Fitting a nanobody to a ribosome-associated protein

How does a binder hold on to a surface where prolines and small hydrophobic side chains lie among charges and exposed peptide groups? It has to cover the greasy parts while finding partners for the polar atoms it takes out of water. That was the problem posed by a patch of strand, helix and loop on our target, a ribosome-associated protein from Actinomycetes, or possibly one domain of it.

The target sequence: MGDDGGVKIRDPQPGALPEPEPVPIRDESIRLGQFLKLANLADDGVRARELVTAGDVLVNGRTETRRGRQLTRGDRVTVRGPGGAQSAVVG

The starting nanobody: QVQLQESGGGLVQAGGSLRLSCAASGSISIGAVHTWYRQAPGKQREWVATMNRLGYAVYASSVEGRFTLSRDNAKNTVYLQMNSLKPEDTAVYYCNLRKLFSRYWGQGTQVTVSS

Structure prediction before any mutation:
Amino acid sequence: MGDDGGVKIRDPQPGALPEPEPVPIRDESIRLGQFLKLANLADDGVRARELVTAGDVLVNGRTETRRGRQLTRGDRVTVRGPGGAQSAVVG
Amino acid sequence: QVQLQESGGGLVQAGGSLRLSCAASGSISIGAVHTWYRQAPGKQREWVATMNRLGYAVYASSVEGRFTLSRDNAKNTVYLQMNSLKPEDTAVYYCNLRKLFSRYWGQGTQVTVSS
Repeated sequence: MGDDGGVKIRDPQPGALPEPEPVPIRDESIRLGQFLKLANLADDGVRARELVTAGDVLVNGRTETRRGRQLTRGDRVTVRGPGGAQSAVVG
Repeated sequence: QVQLQESGGGLVQAGGSLRLSCAASGSISIGAVHTWYRQAPGKQREWVATMNRLGYAVYASSVEGRFTLSRDNAKNTVYLQMNSLKPEDTAVYYCNLRKLFSRYWGQGTQVTVSS
């Protein structure tokens, strides 16, 4: 398991995680910078901008450097970070 | 160390209700994304529902309309209200919390729905 996050493991995890969980949006679309915050792939707007500008954010497997990129349900967002990457799907 | 503790599982007849709780130590639940998964014997783990940072939720089609997520930030607890339970809802239910690049899991709580 590669996702213990530094927490001492007392209980077995139920196996490998499936696909990244959907993170719901309210409207038909959302801007990338807003989604990074909503899905807690970034704590705030400053961090979201830093990640995007540095090329650390992928949308559907391709690097995206525009915070205003519009996302719709089904889009997969991946952020590179310490110890690996984290993903969420617009849901 | 951060711990999640599920509770509220048990045996219930079809048509009944249960409320599962997922209590976090400390305030890590604030701003996090919360997800419930379930796993029945011999099956792959199944996504059930996710609540985003603002408290908006999405549900698997198999539970939509019957299950409701909610959060009490003062108690650092997320709830899964399960109504109109069916035998096919029988599983171990796991809560998951993700904050940035850290994921936290509970031990699971058994839900058994008898006909």

Every structure and every effect on binding described here came from computation, with nothing measured at the bench. Numbering is sequential along each chain and follows no antibody scheme. Target residues are always identified as such, and all others belong to the nanobody. Each variant was made from the incumbent, the best design up to that point.

1. L100->D/R103->H, both in CDR3, ranked far below the starting design. L100 had rested against target N40, A42 and D43, with a hydrogen bond between its backbone and that of target N40. Aspartate lost these contacts and put a negative charge beside target D43. Histidine gave up R103's salt bridge to target E21 and hydrogen bond to target Q86. Either the repulsion or the lost contacts could have been responsible.

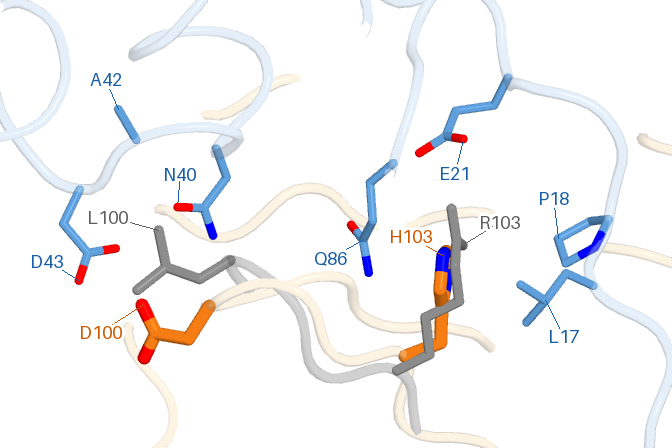
L100->D/R103->H is shown near target E21, N40, D43 and Q86, with old side chains gray, new ones orange and target residues blue. Dashes in these pictures mark polar contacts in a single prediction; the description keeps to bonds found in a majority of the models.

2. With L54->F/S102->A, predicted binding was essentially unchanged. In CDR2, phenylalanine lay against the target's helical L38 as leucine had, so the larger ring found no new partner. Position 102 in CDR3 made no lasting contact in either form. The starting design stayed.

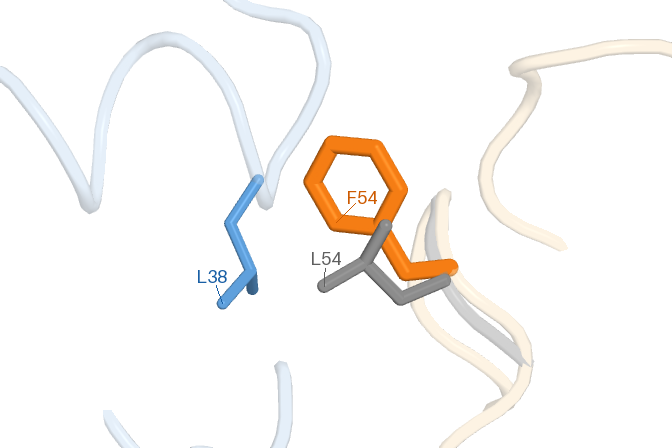
L54->F is shown beside target L38.

3. A32->G/R103->G gave a much poorer predicted binder. A32 in CDR1 had only grazed target N40, whereas R103 had engaged target E21 and Q86. The variant could not be placed reliably on the target. Losing the charge pair and loosening two loops with glycine were both plausible causes.

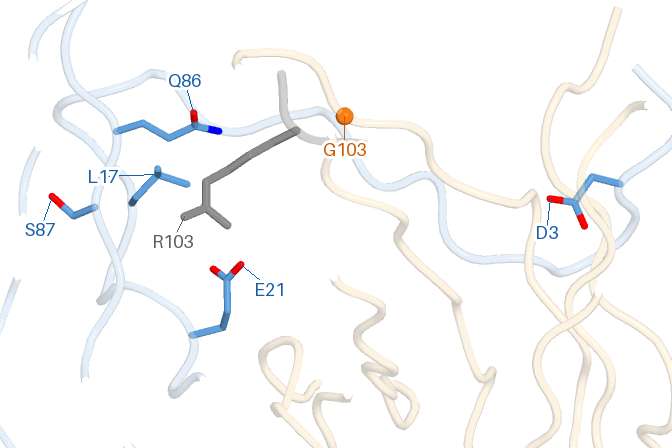
R103->G is shown with target L17, E21 and Q86.

4. R103->Q/Y104->L scored far below the incumbent, and no dependable binding geometry emerged. Glutamine can form hydrogen bonds but has no charge to offer target E21. Because Y104, also in CDR3, had made no steady contact, suspicion fell on position 103, although the mutations were not separated.

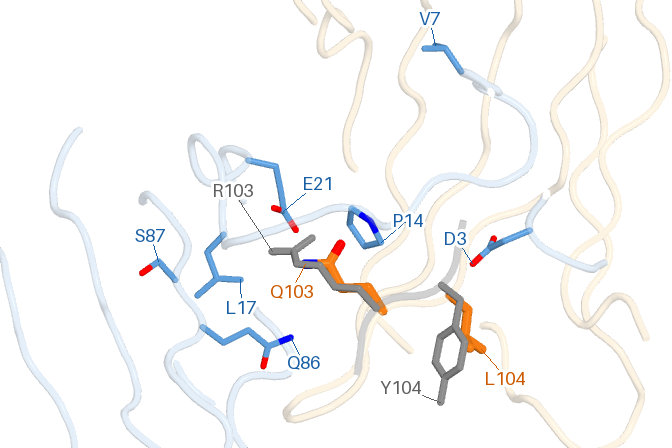
R103->Q/Y104->L is shown with target P14, L17, E21 and Q86.

5. The modelled interaction got much weaker with Y56->M/R98->Y. Methionine in CDR2 kept contact with target R26 and added target P24 and I25. In CDR3, tyrosine lay against target N40, L41 and Q86, but replaced neither R98's salt bridge to target E21 nor its hydrogen bonds to the backbone of target A39 and N40. L100 also let go of target N40. The new packing apparently could not repay these polar losses.

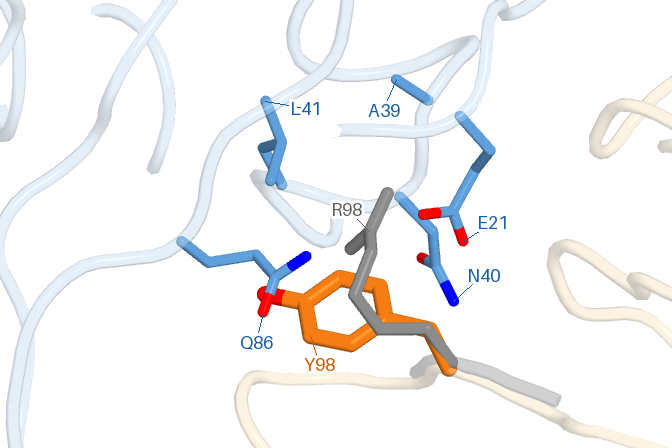
R98->Y is shown among target E21, A39, N40, L41 and Q86.

6. R53->V/L100->G ranked higher and became the incumbent. R53 in CDR2 had hydrogen-bonded to the backbone of target K37, A42 and D43. Valine gave that up and sat against target L38 and N40, while glycine shed leucine's packing. Both backbone hydrogen bonds survived, from position 53 to target L38 and from position 100 to target N40. Perhaps smaller side chains suited this close approach of the two main chains, though neither mutation could be credited alone.

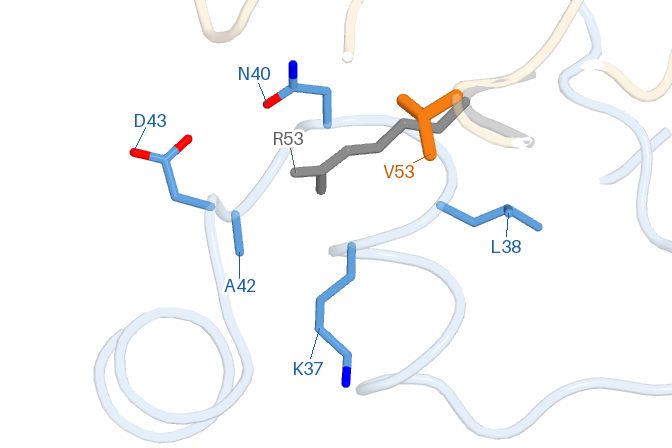
R53->V is shown with target K37, L38, N40, A42 and D43.

7. Predicted binding was greatly reduced by N52->L/L54->I, both in CDR2. N52 had fitted against target P24 and L38 and hydrogen-bonded to that proline's backbone, while L54 had touched target L38. The new complex was too uncertain to interpret, but a leucine side chain cannot make asparagine's bond, which offered one likely explanation.

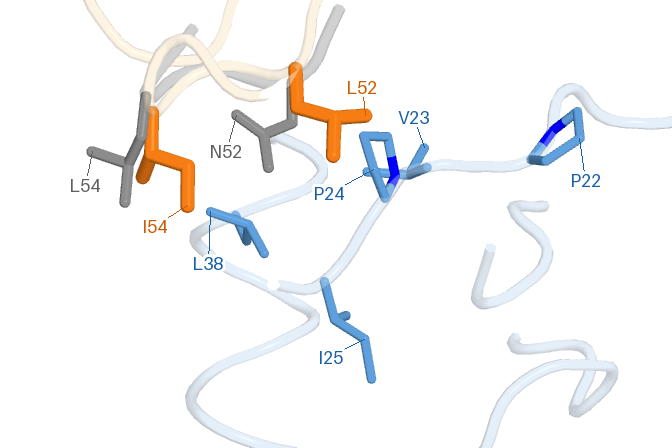
N52->L/L54->I is laid onto the earlier design's pose, near target P24 and L38.

8. N52->H/Y56->H ranked far lower. The mutations replaced the asparagine at target P24 and a tyrosine that, in this incumbent, both touched and hydrogen-bonded to target R26. A histidine ring may have fitted the asparagine's place badly, but there was no trustworthy structure to confirm it.

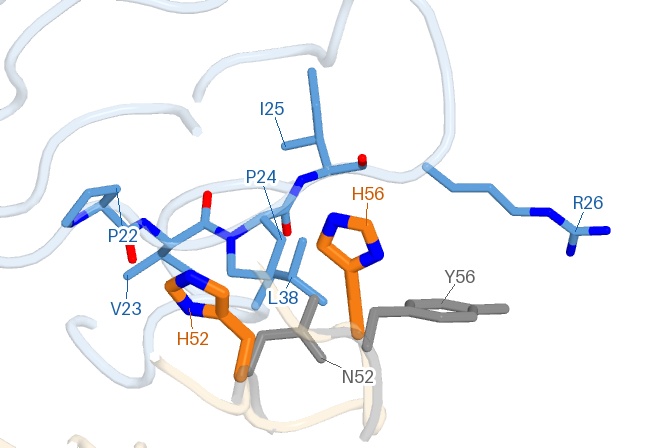
N52->H/Y56->H is laid onto the earlier design's pose, near target P24, R26 and L38.

9. N52->D/V53->A was a far poorer predicted binder, with no reliable placement on the target. Aspartate has nearly the shape of asparagine, but its side chain cannot donate a hydrogen bond to the carbonyl of target P24. Alanine also offered less surface to target L38 and N40, so both mutations may have contributed.

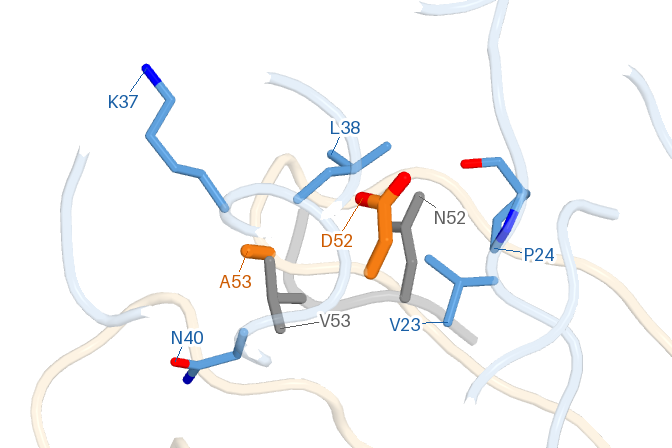
N52->D/V53->A is shown with target P24, L38 and N40.

10. G31->H/A57->M scored below the incumbent. In CDR1, glycine's backbone hydrogen bond to target N40 gave way to a glancing contact. Position 57 in CDR2 only brushed target P24 before and after. Histidine may have disturbed a loop shape that glycine allowed, but the contacts did not settle the cause.

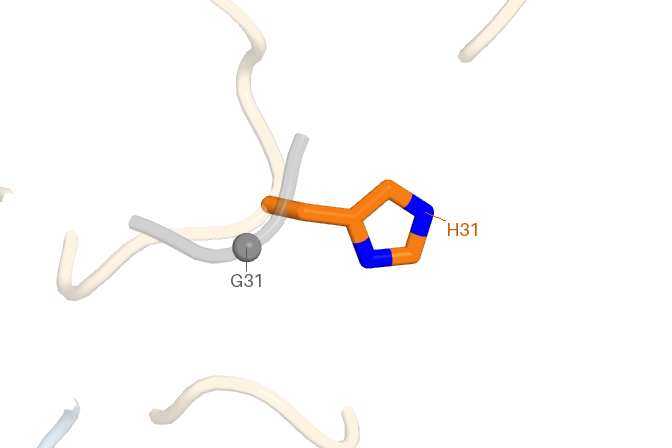
G31->H is shown with no target residue close enough to draw.

11. With V53->P/S102->T, the modelled interaction got weaker. Proline still touched target L38 but lost the backbone hydrogen bond to it, along with the contact to target N40. Position 102 remained without a steady partner. Proline has no backbone NH to donate, which made it the likelier cause.

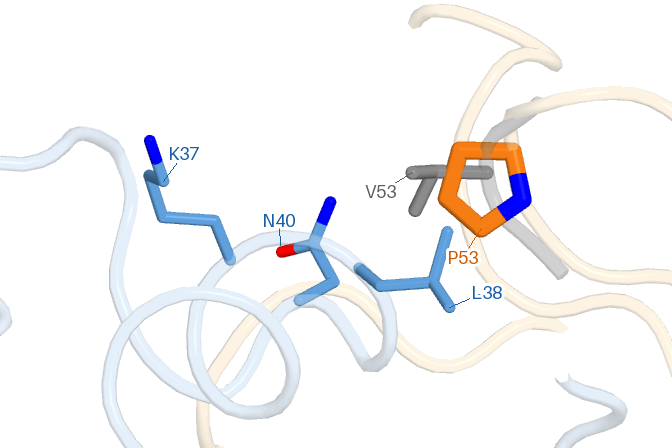
V53->P is shown beside target K37, L38 and N40.

12. Y56->W/S102->T improved predicted binding, and both mutations were carried forward. Tryptophan gave up tyrosine's hydrogen bond to target R26 but spread across target P24, I25, R26 and L38. Its broad ring plausibly covered this largely nonpolar patch better. T102 made no lasting contact, although an indirect contribution remained possible.

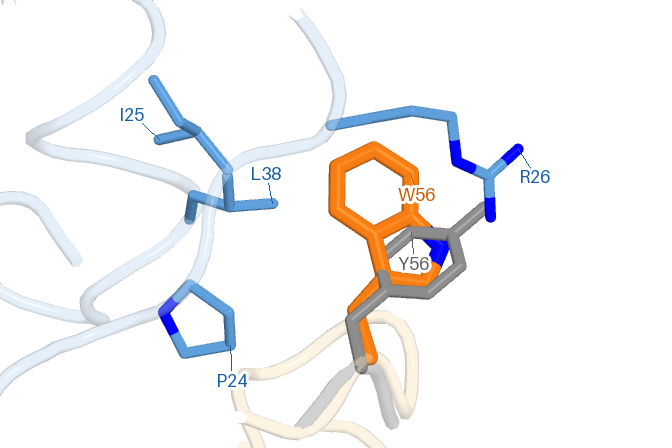
Y56->W is shown with target P24, I25, R26 and L38.

13. T50->I/Y104->R ranked lower. Isoleucine in CDR2 lay against target E21 and P22 but lacked the hydroxyl that had bonded to the backbone of target P22. Arginine lost a contact that Y104 made with target K8 in this incumbent. The nanobody also shifted, and new hydrogen bonds from T35 and Y37 to target E21 evidently did not compensate.

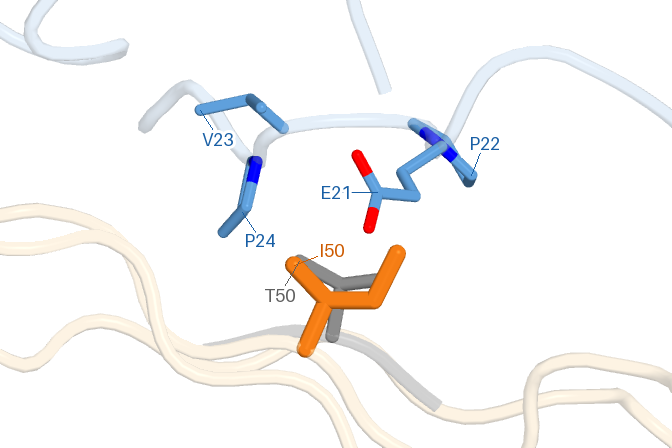
T50->I is shown along target E21, P22, V23 and P24.

14. A32->G/H34->T, both in CDR1, scored above the incumbent and replaced it. Position 32 still only skimmed target N40, and position 34 had no steady contact in either form. Some interactions even disappeared, including G31's hydrogen bond to target N40 and a salt bridge from framework R45 to target D11. The contacts did not explain this gain.

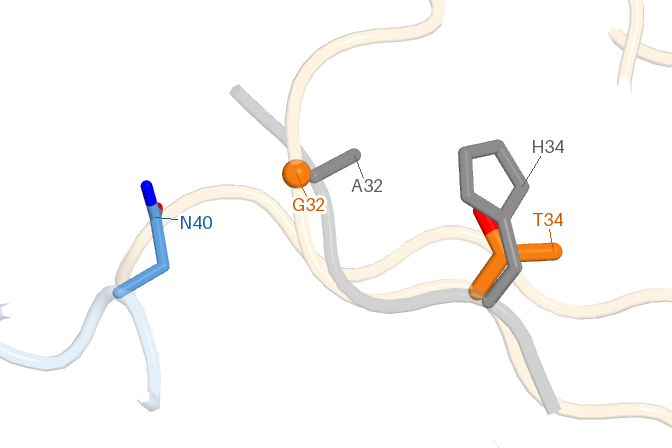
A32->G/H34->T is shown with target N40.

15. Predicted binding was sharply reduced with N52->S/R103->I, and the binding geometry was left uncertain. Serine may have been too short to reproduce asparagine's bond to target P24, while isoleucine had no polar group for target E21 or Q86. The two effects could not be separated.

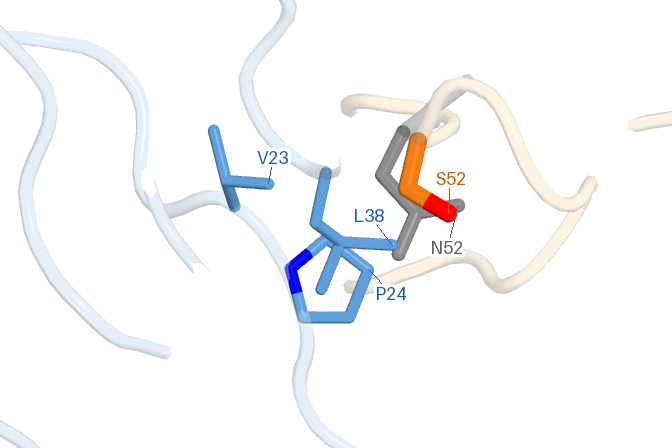
N52->S is shown near target V23, P24 and L38.

16. F101->S/R103->G made the modelled interaction much weaker. The ring of F101 in CDR3 had covered target V79, R80, G81, P82 and Q86, whereas serine scarcely reached the last of these. Glycine lost R103's polar contacts, and the nanobody shifted. Removing both large side chains probably cost CDR3 much of its hold.

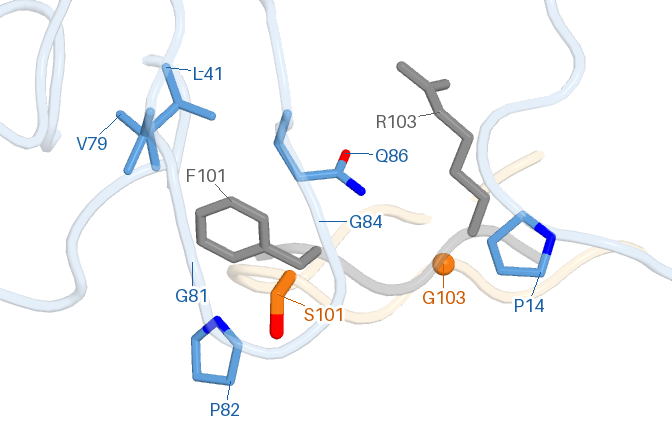
F101->S/R103->G is shown with target V79, G81, P82 and Q86.

17. V53->I/R103->H ranked about level with the incumbent and was not adopted. Isoleucine reproduced valine's contacts with target L38 and N40. Histidine lost the salt bridge to target E21, but kept a hydrogen bond to target Q86 and leaned on target L17. That salt bridge therefore seemed dispensable here, which cast more suspicion on D100 in variant 1, although the backgrounds differed.

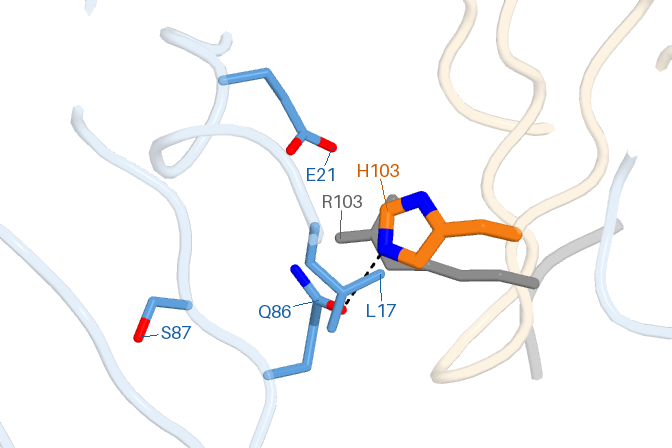
R103->H is shown with target L17, E21, Q86 and S87.

18. N52->D/R103->H was a poorer predicted binder. Aspartate stayed against target P24 and L38 but lost the hydrogen bond, and W56 lost touch with target I25 and L38. Histidine again bonded to target Q86 without the salt bridge. Since it had been tolerated in variant 17, the missing donor at position 52 was the likelier cause.

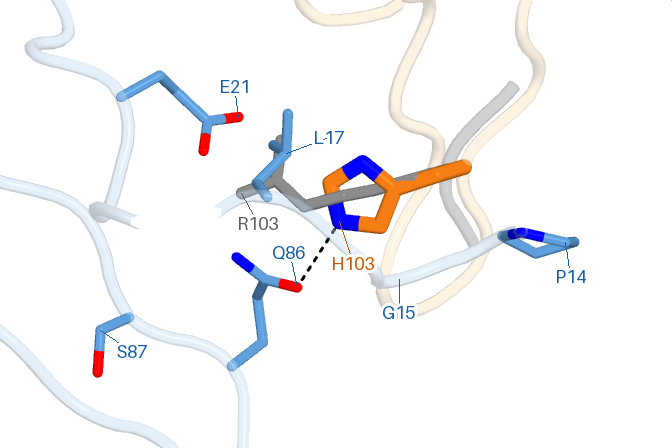
R103->H is shown with target P14, L17, E21 and Q86.

19. T50->S/V53->Y scored below the incumbent. Serine kept the hydrogen bond to target P22 but, lacking threonine's methyl group, no longer packed against it. Tyrosine touched target L38 but lost the backbone bond to it and the contact with target N40. Too little bulk at one position, too much at the other, or both could have been responsible.

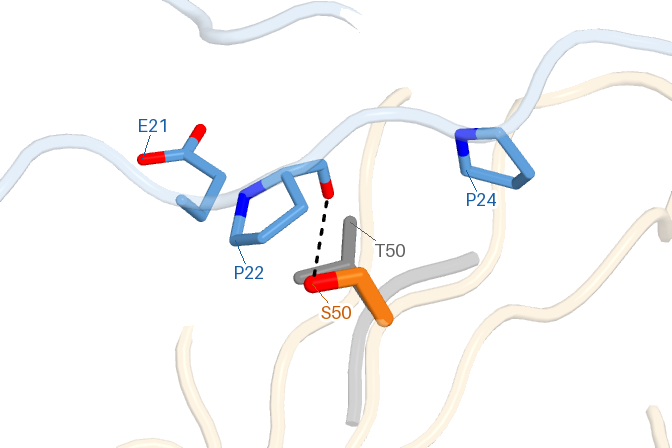
T50->S is shown beside target E21, P22 and P24.

The best design overall was variant 14, which carried A32->G/H34->T/R53->V/Y56->W/L100->G/S102->T and ranked far above the start, with a confidently predicted interface.

Its sequence: QVQLQESGGGLVQAGGSLRLSCAASGSISIGGVTTWYRQAPGKQREWVATMNVLGWAVYASSVEGRFTLSRDNAKNTVYLQMNSLKPEDTAVYYCNLRKGFTRYWGQGTQVTVSS

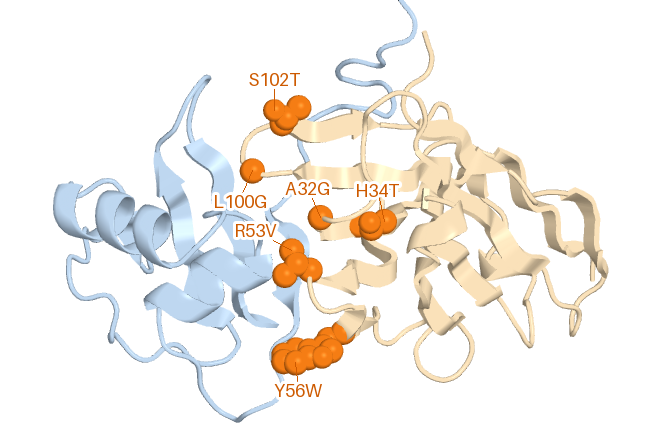
The final complex is shown with the target pale blue, the nanobody pale orange and the side chains that differ from the start as orange spheres.

So what did this target want from a binder? In CDR2, the predictions favored hydrogen bonds to the target's backbone, surrounded by nonpolar packing. That meant threonine at 50, offering both a hydroxyl and a methyl to target P22, and asparagine at 52 as a donor to target P24. It also meant a compact branched residue at 53, valine or isoleucine, that preserved the backbone bond to target L38, and a broad tryptophan at 56. Framework W47, V58, and leucine or phenylalanine at 54 completed the packing.

In CDR3, the predictions favored arginine at 98 for target E21 and the nearby backbone, glycine at 100 against target N40, and an aromatic ring at 101 over the target's V79 to P82 stretch. Position 103 did best with a side chain that reached target Q86, either arginine or, in one background, histidine. In CDR1, G32 and T34 were favored as a pair for reasons that remained unclear.

Because mutations came in pairs, these individual preferences were inferences. With that caution, the predictions argued against replacing N52 or R98, putting proline or a bulky ring at 53, placing a negative charge beside target D43, or stripping the large side chains from 101 and 103.